# Reshaping a nanobody against an AAA family ATPase

The target is an AAA family ATPase from Hyphomicrobiales, or possibly one domain of it.

Target sequence: MPVIAAFNSKGGSTKSTALLVLADSLARQNASVTVIDTDPQRSIANWREQATTSTIEVIEQTSSTGIHKAIKDASAKSAFVFVDMAGFTSDMRTPVVSRADLMIIPMQPSPEDARKAADSFALITSDEETLGRTVDKRILWSRTVPNMISRVERKIMAEIQGNDVPSFTTHLHERSAYKAMMLEGVPLAELNRDEYNGVDKAITNADLLAAELVEYIINKQEKAA

The binder is a nanobody of 121 residues.

Starting sequence: QVQLVESGGGSVQAGGSLRLSCAASGVDGDILMMGWFRQAPGKQREFVAAIGGKGRATYYADSVKGRFTITRDNAKNTMYLQMDSLKPEDTAVYYCNAIVKSSSGRLRTYWGQGTQVTVSS

This is the structural model for those sequences.
Amino acid sequence: MPVIAAFNSKGGSTKSTALLVLADSLARQNASVTVIDTDPQRSIANWREQATTSTIEVIEQTSSTGIHKAIKDASAKSAFVFVDMAGFTSDMRTPVVSRADLMIIPMQPSPEDARKAADSFALITSDEETLGRTVDKRILWSRTVPNMISRVERKIMAEIQGNDVPSFTTHLHERSAYKAMMLEGVPLAELNRDEYNGVDKAITNADLLAAELVEYIINKQEKAA
Amino acid sequence: QVQLVESGGGSVQAGGSLRLSCAASGVDGDILMMGWFRQAPGKQREFVAAIGGKGRATYYADSVKGRFTITRDNAKNTMYLQMDSLKPEDTAVYYCNAIVKSSSGRLRTYWGQGTQVTVSS
């Protein structure tokens, strides 16, 4: 089954939130989903402990020697396997890079994230050289405002695209519901709509992004077969 | 509205064969993937096999590799699971599913009603 990893050089909440939003969208659509949480911060594992109604299986794997087996076992059980990459050492990254069908790189179109994107691409390139294998990579533009991409943001996006890394057309928008999901420890659709605005728009954004992701991976695998 | 209808379940002795079918109808959009899951009494549902919407990419659980074969007839929107060398451990209700990208661009996973497979020692 497809193995999808999320990575950026700094790690952090944007990466884990984006991955969880995608995993939650697929689980809400009744797909079987496993998330392998390799982040010492345990963001997704902590979320899952509170989100008792979720059907997402979360496996914590902080040992580099266990990552290969964890991915293999998850691929045999679930329709989708997500890996939250937080390892900045090569021994934590290379097991994931060797098994991933796609690496998503969530980033904002900001000057800070543009600098970090170059670091992220360099780390992945180093891992590819060590492994003798290329891995499919795609940028996920994150925390953008719908229909309001500034001139500065467009320029940054164009500069990053010059690194020959394609991006998803669907952005993960800046929505308080995604942060609230992490804070409250619940699936997105279970957020209290009296407390949080825009939950339905967040669901629509997440579901459209998940659809683009799934269609891309399956079509790619169909072509390779 | 999408409907998935399983058929071909039944009882066989160990070492026997069965062929399951899952016919999809009412699809508004593209079937991206179809698959089989199974659930034995008192156990969690587990993955068995899957096939891409064009019928080329196939996936198998380790417990069934080499014994089960998934195929698809794209003209009929029908998926088949040939189950050979059946073991008592294969006894379960088998569910087909499909991941569909609707014409609105949304994903939806649909499940069939299940078909019983019983393998006697």
């Amino acid at each position: 089954m497809p193995v999808i990893a999320a990575f950026n050089s700094k790690g952090g909440s944007t990466k884990s939130t984006a991955l969880l939003v995608l995993a939650d969208s697929l689980a809400r659509q009744n797909a079987s989903v496993t998330v392998i949480d390799t982040d010492p911060q345990r963001s997704i594992a902590n979320w899952r402990e509170q989100a008792t109604t979720s059907t997402i299986e979360v496996i914590e794997q902080t040992s580099s020697t266990g990552i290969h087996k964890a991915i293999k076992d998850a691929s045999a059980k679930s329709a989708f396997v997500f890996v939250d990459m937080a390892g900045f050492t090569s021994d934590m990254r290379t097991p994931v890079v060797s098994r991933a069908d796609l690496m998503i790189i969530p980033m904002q179109p900001s000057p800070e994230d543009a600098r970090k994107a170059a670091d992220s691409f360099a780390l992945i390139t180093s891992d590819e050289e060590t492994l003798g294998r290329t891995v499919d990579k795609r940028i996920l533009w994150s925390r953008t405002v719908p229909n309001m991409i500034s001139r500065v943001e467009r320029k940054i996006m164009a500069e990053i695209q010059g690194n020959d890394v394609p991006s998803f057309t669907t952005h993960l928008h800046e929505r308080s519901a995604y942060k609230a999901m992490m804070l409250e420890g619940v699936p997105l659709a279970e957020l209290n709509r009296d407390e949080y605005n825009g939950v339905d728009k967040a669901i629509t954004n997440a579901d459209l992004l998940a659809a683009e992701l799934v269609e891309y991976i399956i079509n790619k695998q169909e072509k390779a077969a | 509205q999408v409907q998935l209808v399983e058929s071909g379940g039944g009882s066989v002795q160990a070492g026997g064969s069965l062929r399951l079918s899952c016919a999809a109808s009412g699809v508004d959009g593209d079937i991206l993937m179809m698959g089989w899951f199974r659930q034995a009494p008192g156990k969690q549902r587990e993955f068995v096999a899957a096939i891409g919407g064009k019928g080329r990419a196939t996936y198998y659980a380790d417990s069934v590799k080499g014994r089960f074969t998934i195929t698809r007839d794209n003209a009929k929107n029908t998926m088949y699971l040939q189950m050979d060398s059946l073991k008592p451990e294969d006894t379960a209700v088998y569910y087909c599913n499909a991941i569909v990208k609707s014409s609105s661009g949304r994903l939806r996973t649909y499940w069939g009603q299940g078909t019983q497979v019983t393998v006697s020692s």

The site brings together the target's C-terminal helix (L208 to E222), its N-terminal M1, a helix end and loop (L26 to S32), and a stretch from K72 to the strand residue F80. Both chains are numbered sequentially, with no antibody numbering scheme.

Every structure and binding change here was predicted by a computer model, and none was observed in an experiment. Each variant was made from the parent, meaning the best design so far, and compared with it. All swaps are in the binder.

## G105→R

With G105→R in place, predicted binding stayed about level. This CDR3 glycine only grazed the target's L208 and A211, and the much larger arginine did no more. The swap was not kept.

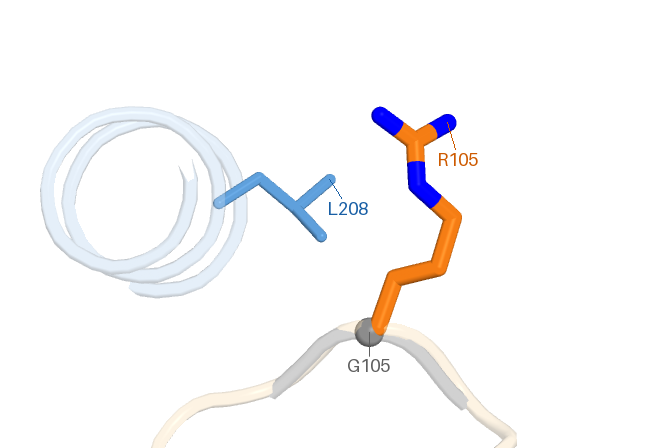
G105→R near the target's L208, with the old residue in gray, the new one in orange and the target in blue. Only one of the repeated predictions is pictured each time, with dashes for its possible hydrogen bonds; the description keeps to bonds found in a majority of the models.

## I99→M

When I99→M was introduced, the model predicted tighter binding. Both side chains packed against the target's F80 from CDR3, while the binder's T109 gained packing with the target's Q29. Unbranched, flexible methionine may fit this hydrophobic spot more easily, though the contacts do not settle the matter. This variant became the parent.

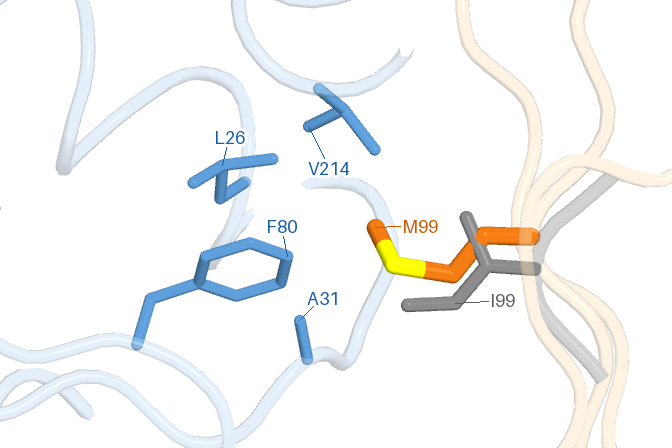
I99→M among the target's L26, A31, F80 and V214.

## L32→K, M33→F and L107→N

Upon L32→K, M33→F and L107→N, the modelled complex formed far less readily. In the parent, L32 had rested on the target's V214 and E215, M33 on M1, F80 and I218, and L107 on A210 and A211. The variant had no reliable pose. Making two packing leucines polar may have been costly, but no single swap could be blamed.

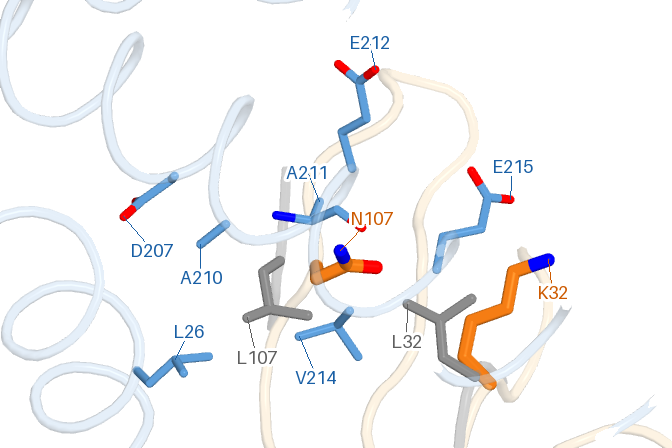
L107→N and L32→K, laid onto the parent's pose, near the target's L26, A210, A211, V214 and E215.

## M33→Y, K101→L and S104→T

With M33→Y, K101→L and S104→T, the binder was expected to bind less tightly. Y33 kept the target's F80 and I218 but lost M1, and T104 gave up serine's faint touch on L208. L101 still lay against the target's E215 but, being uncharged, could not form lysine's salt bridge. That was a plausible cause, though not an isolated one.

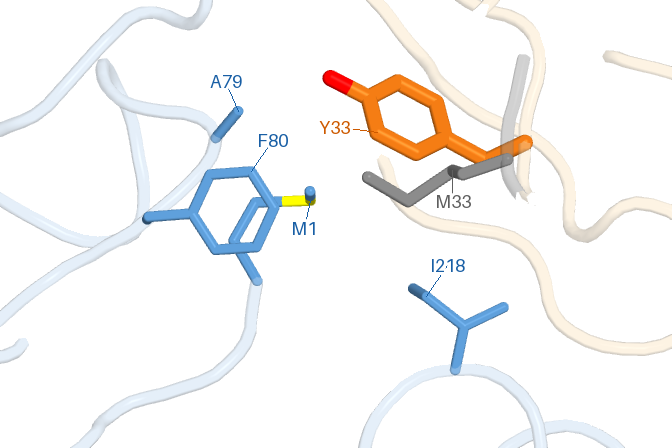
M33→Y beside the target's M1, A79, F80 and I218.

## T109→Q

With T109→Q in place, computed binding was roughly unchanged. Glutamine preserved the hydrogen bond to the backbone of the target's Q29, but lost threonine's packing and its backbone's bond to that residue. Either polar side chain seemed acceptable at this CDR3 position. The parent stayed.

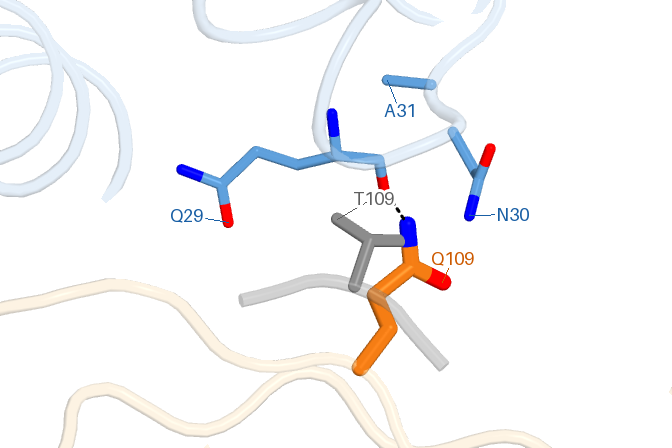
T109→Q next to the target's Q29, N30 and A31.

## L32→Y, Y59→S and R108→N

Introducing L32→Y, Y59→S and R108→N gave far looser predicted binding, and the model could not place the binder with confidence. Y59, in CDR2, had packed on the target's M1, I218 and Q221 and hydrogen-bonded to Q221, a reach serine is too short to match. L32 had also been a packing residue, whereas R108 had only brushed the target's Q29. The three effects could not be separated.

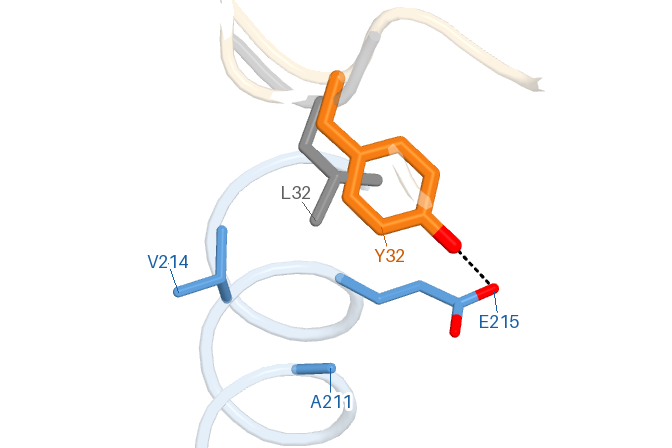
L32→Y by the target's A211, V214 and E215.

## D28→T, K101→L and T109→V

Upon D28→T, K101→L and T109→V, the complex was predicted to form much less readily. Position 28 made no stable contact before or after. L101 again lacked the salt bridge to the target's E215. Valine, shaped like threonine but without its hydroxyl, packed on the target's N30 and made no hydrogen bonds to Q29. Either polar loss may have contributed.

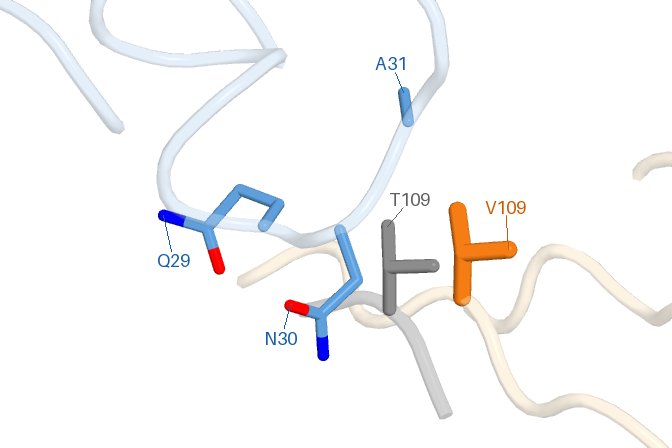
T109→V alongside the target's Q29, N30 and A31.

## G55→F, Y59→K and R108→L

With G55→F, Y59→K and R108→L, the binder was expected to bind far less tightly, and no dependable pose emerged. The backbone of G55 had hydrogen-bonded to the target's E222. Glycine allows turns that other residues resist, so phenylalanine may have distorted CDR2. Lysine also removed the ring that had covered the target's M1 and I218, while R108 had had little contact to lose.

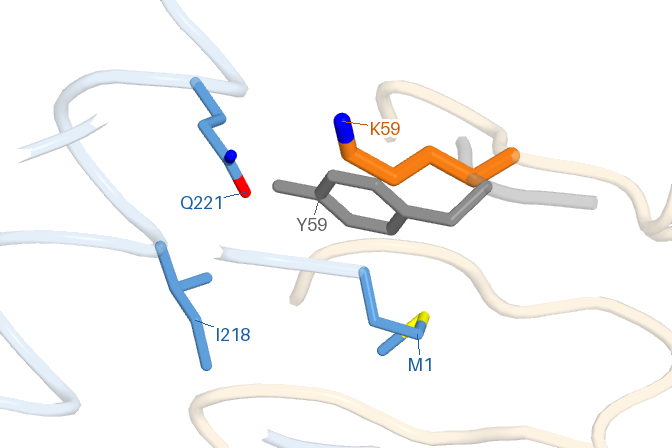
Y59→K facing the target's M1, I218 and Q221.

## G53→K, G55→I and T109→F

With G53→K, G55→I and T109→F in place, predicted binding fell steeply, leaving the pose uncertain. Both glycines had offered backbone hydrogen bonds to the target's E222, and T109 had bonded to Q29. Bulky replacements could have disturbed either end of the interface, or both.

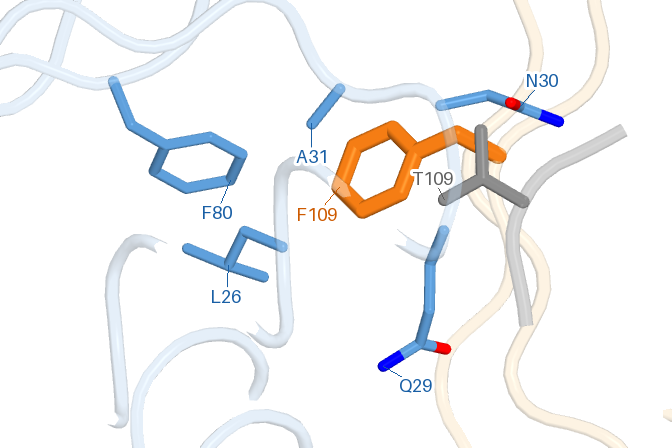
T109→F near the target's L26, Q29, N30, A31 and F80.

## K101→N

When K101→N was introduced, the prediction was much looser binding. Lysine had packed along the target's E215 and paired with its charge. Asparagine is polar but short and neutral, and with it the model found no convincing pose. As a lone swap, this pointed to a need for lysine's charge, its reach, or both.

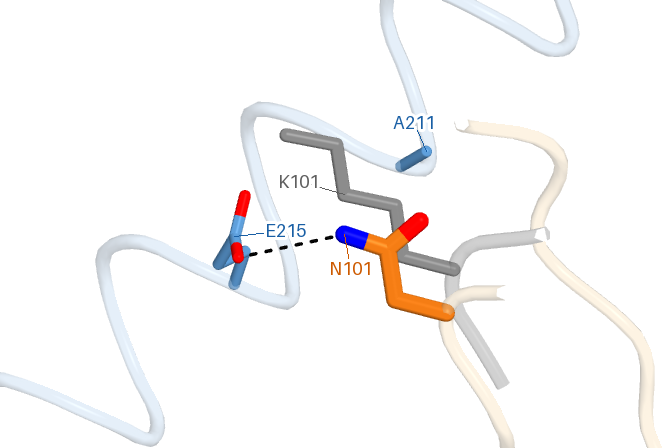
K101→N opposite the target's A211 and E215.

## A50→D, G52→N and G105→V

Upon A50→D, G52→N and G105→V, the computed complex formed far less readily and had no trustworthy pose. A50 had packed on the target's M1, whose greasy side chain is a poor neighbor for aspartate. G52 had only skimmed the target's I218 and E222, and G105 its L208 and A211. A buried charge or crowding in CDR2 might explain the result.

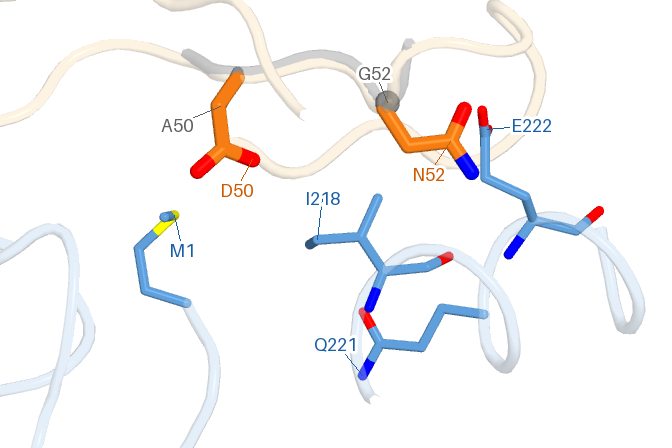
G52→N and A50→D, overlaid on the parent's pose, near the target's M1, I218, Q221 and E222.

## Y59→Q, L107→F and R108→K

With Y59→Q, L107→F and R108→K, the binder was expected to bind less tightly. Q59 still bonded to the target's Q221 and added a bond to M1's backbone, but no longer packed on I218 or Q221. F107 spread across the target's L26, Q29, A211 and V214, while losing A210 and a backbone bond to Q29. K108 stayed as marginal as arginine. The new contacts apparently did not repay the losses, and M99 remained the only change carried forward.

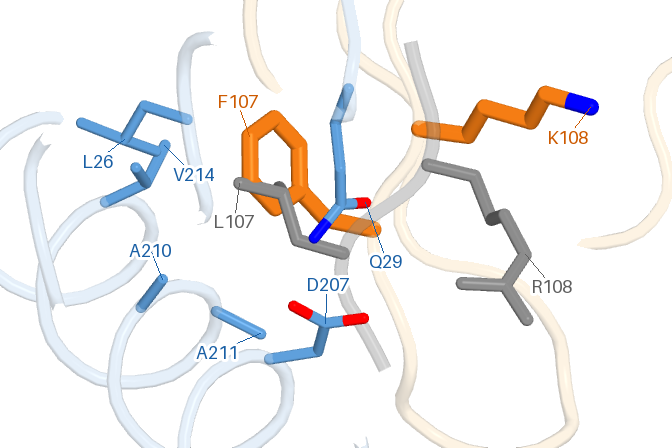
L107→F and R108→K around the target's L26, Q29, A210, A211 and V214.

## M33→Y, G105→R and R108→N

With M33→Y, G105→R and R108→N in place, predicted binding rose sharply. Y33 packed on the target's M1 and F80 but left I218, and R105 remained peripheral. N108 made a hydrogen bond to the target's N30, where arginine had merely grazed Q29.

The framework engaged further too: the binder's F47 formed a backbone bond with the target's A76, and its D62 a salt bridge with K72. The whole nanobody may have settled slightly differently. No swap could take sole credit, since R105 alone had been neutral, and Y33 and N108 had each appeared in a losing combination. This variant became the parent.

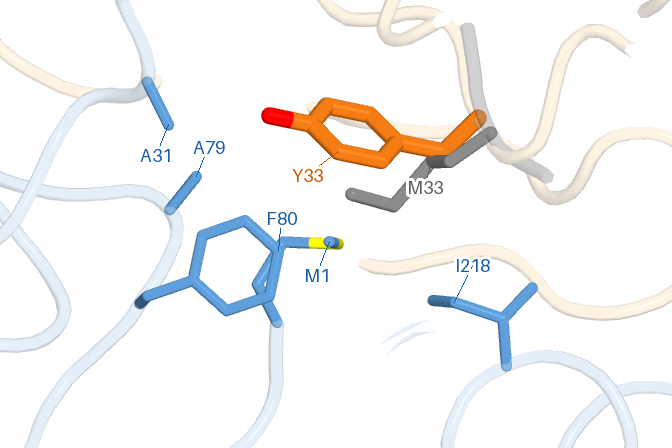
M33→Y amid the target's M1, A31, A79, F80 and I218.

## Y33→T, K54→H and G55→S

Introducing Y33→T, K54→H and G55→S led to far looser modelled binding, with no well-defined pose. Threonine is probably too small to span the target's M1 and F80 as tyrosine had. K54 and G55 had both held the target's E222 through their backbones. Every variant replacing G55 fared badly, though always with other swaps present.

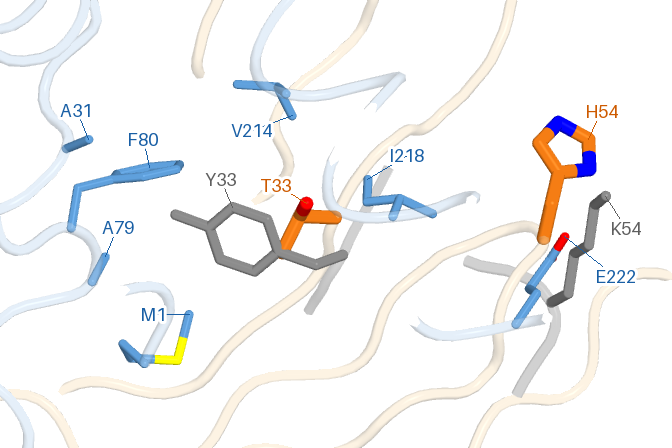
Y33→T and K54→H with the target's M1, F80, I218 and E222.

## K101→L

Upon K101→L, the complex was predicted to form much less readily. Leucine kept the packing on the target's E215 but not the salt bridge. The binder's R105 paired with E215 instead, yet this did not rescue binding. Its G53 and R56 also lost their backbone bonds to the target's E222, and its A50 came away from M1. Together with the asparagine result, this suggested that a positive charge at 101 helps seat the whole binder.

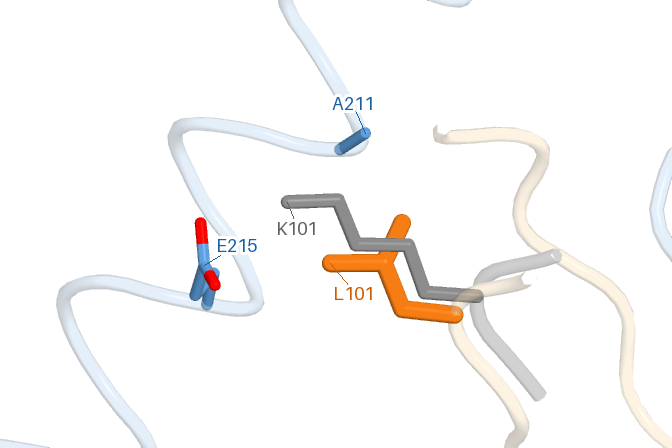
K101→L across from the target's A211 and E215.

## L32→Y

With L32→Y, the binder was expected to bind less tightly. Leucine had packed on the target's V214, and tyrosine reached E215 and I218 as well. However, the binder's K101 lost its packing on E215, and its G53 and R56 lost their bonds to E222. The larger ring probably gained contact by nudging better-placed neighbors aside, and the parent was retained.

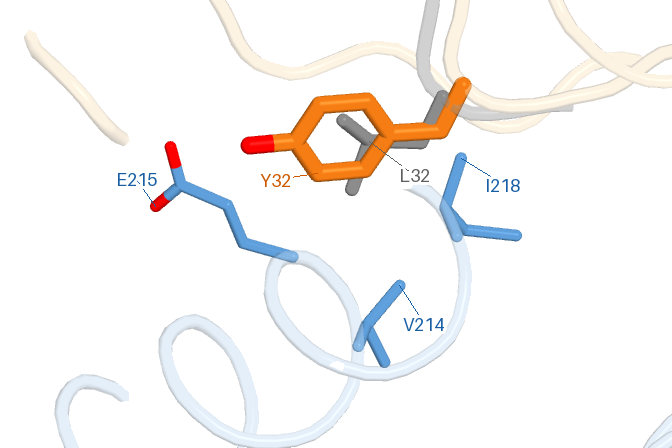
L32→Y against the target's V214, E215 and I218.

## The best design

The best design carried M33→Y, I99→M, G105→R and R108→N. It was predicted to bind far better than the starting nanobody, with a confidently modelled interface.

Final sequence: QVQLVESGGGSVQAGGSLRLSCAASGVDGDILYMGWFRQAPGKQREFVAAIGGKGRATYYADSVKGRFTITRDNAKNTMYLQMDSLKPEDTAVYYCNAMVKSSSRRLNTYWGQGTQVTVSS

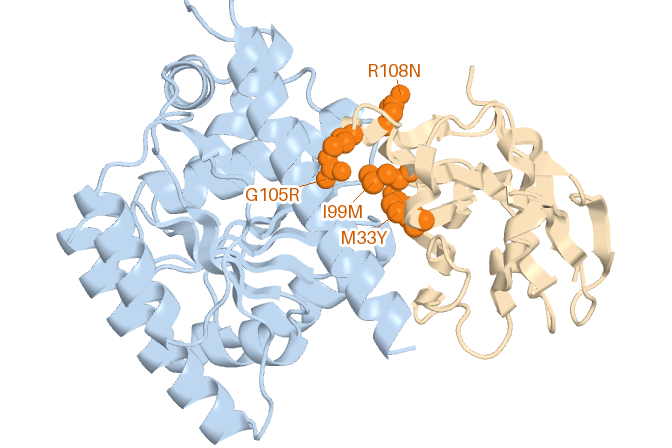
The final complex, with the target in pale blue, the binder in pale orange and the changed side chains as orange spheres.

## What this target wants

The predictions most clearly favor a long, positive side chain at binder position 101, paired with the target's E215. They also favor hydrophobic cover for the target's M1, F80 and V214. Methionine at 99 and leucine at 32 were supported by single swaps, while Y33, A50, Y59 and L107 completed that surface in the best design.

At the edges, the predictions favor hydrogen bonds: a glycine-rich CDR2 backbone at 53 to 57 around the target's E222, and polar residues at 108 and 109 facing Q29 and N30. The binder's framework adds D62 against the target's K72.

They argue against neutral residues at 101 and tyrosine at 32. Less certainly, because those swaps came in groups, they discourage replacing the CDR2 glycines, putting a charge at 50, or removing the ring at 59.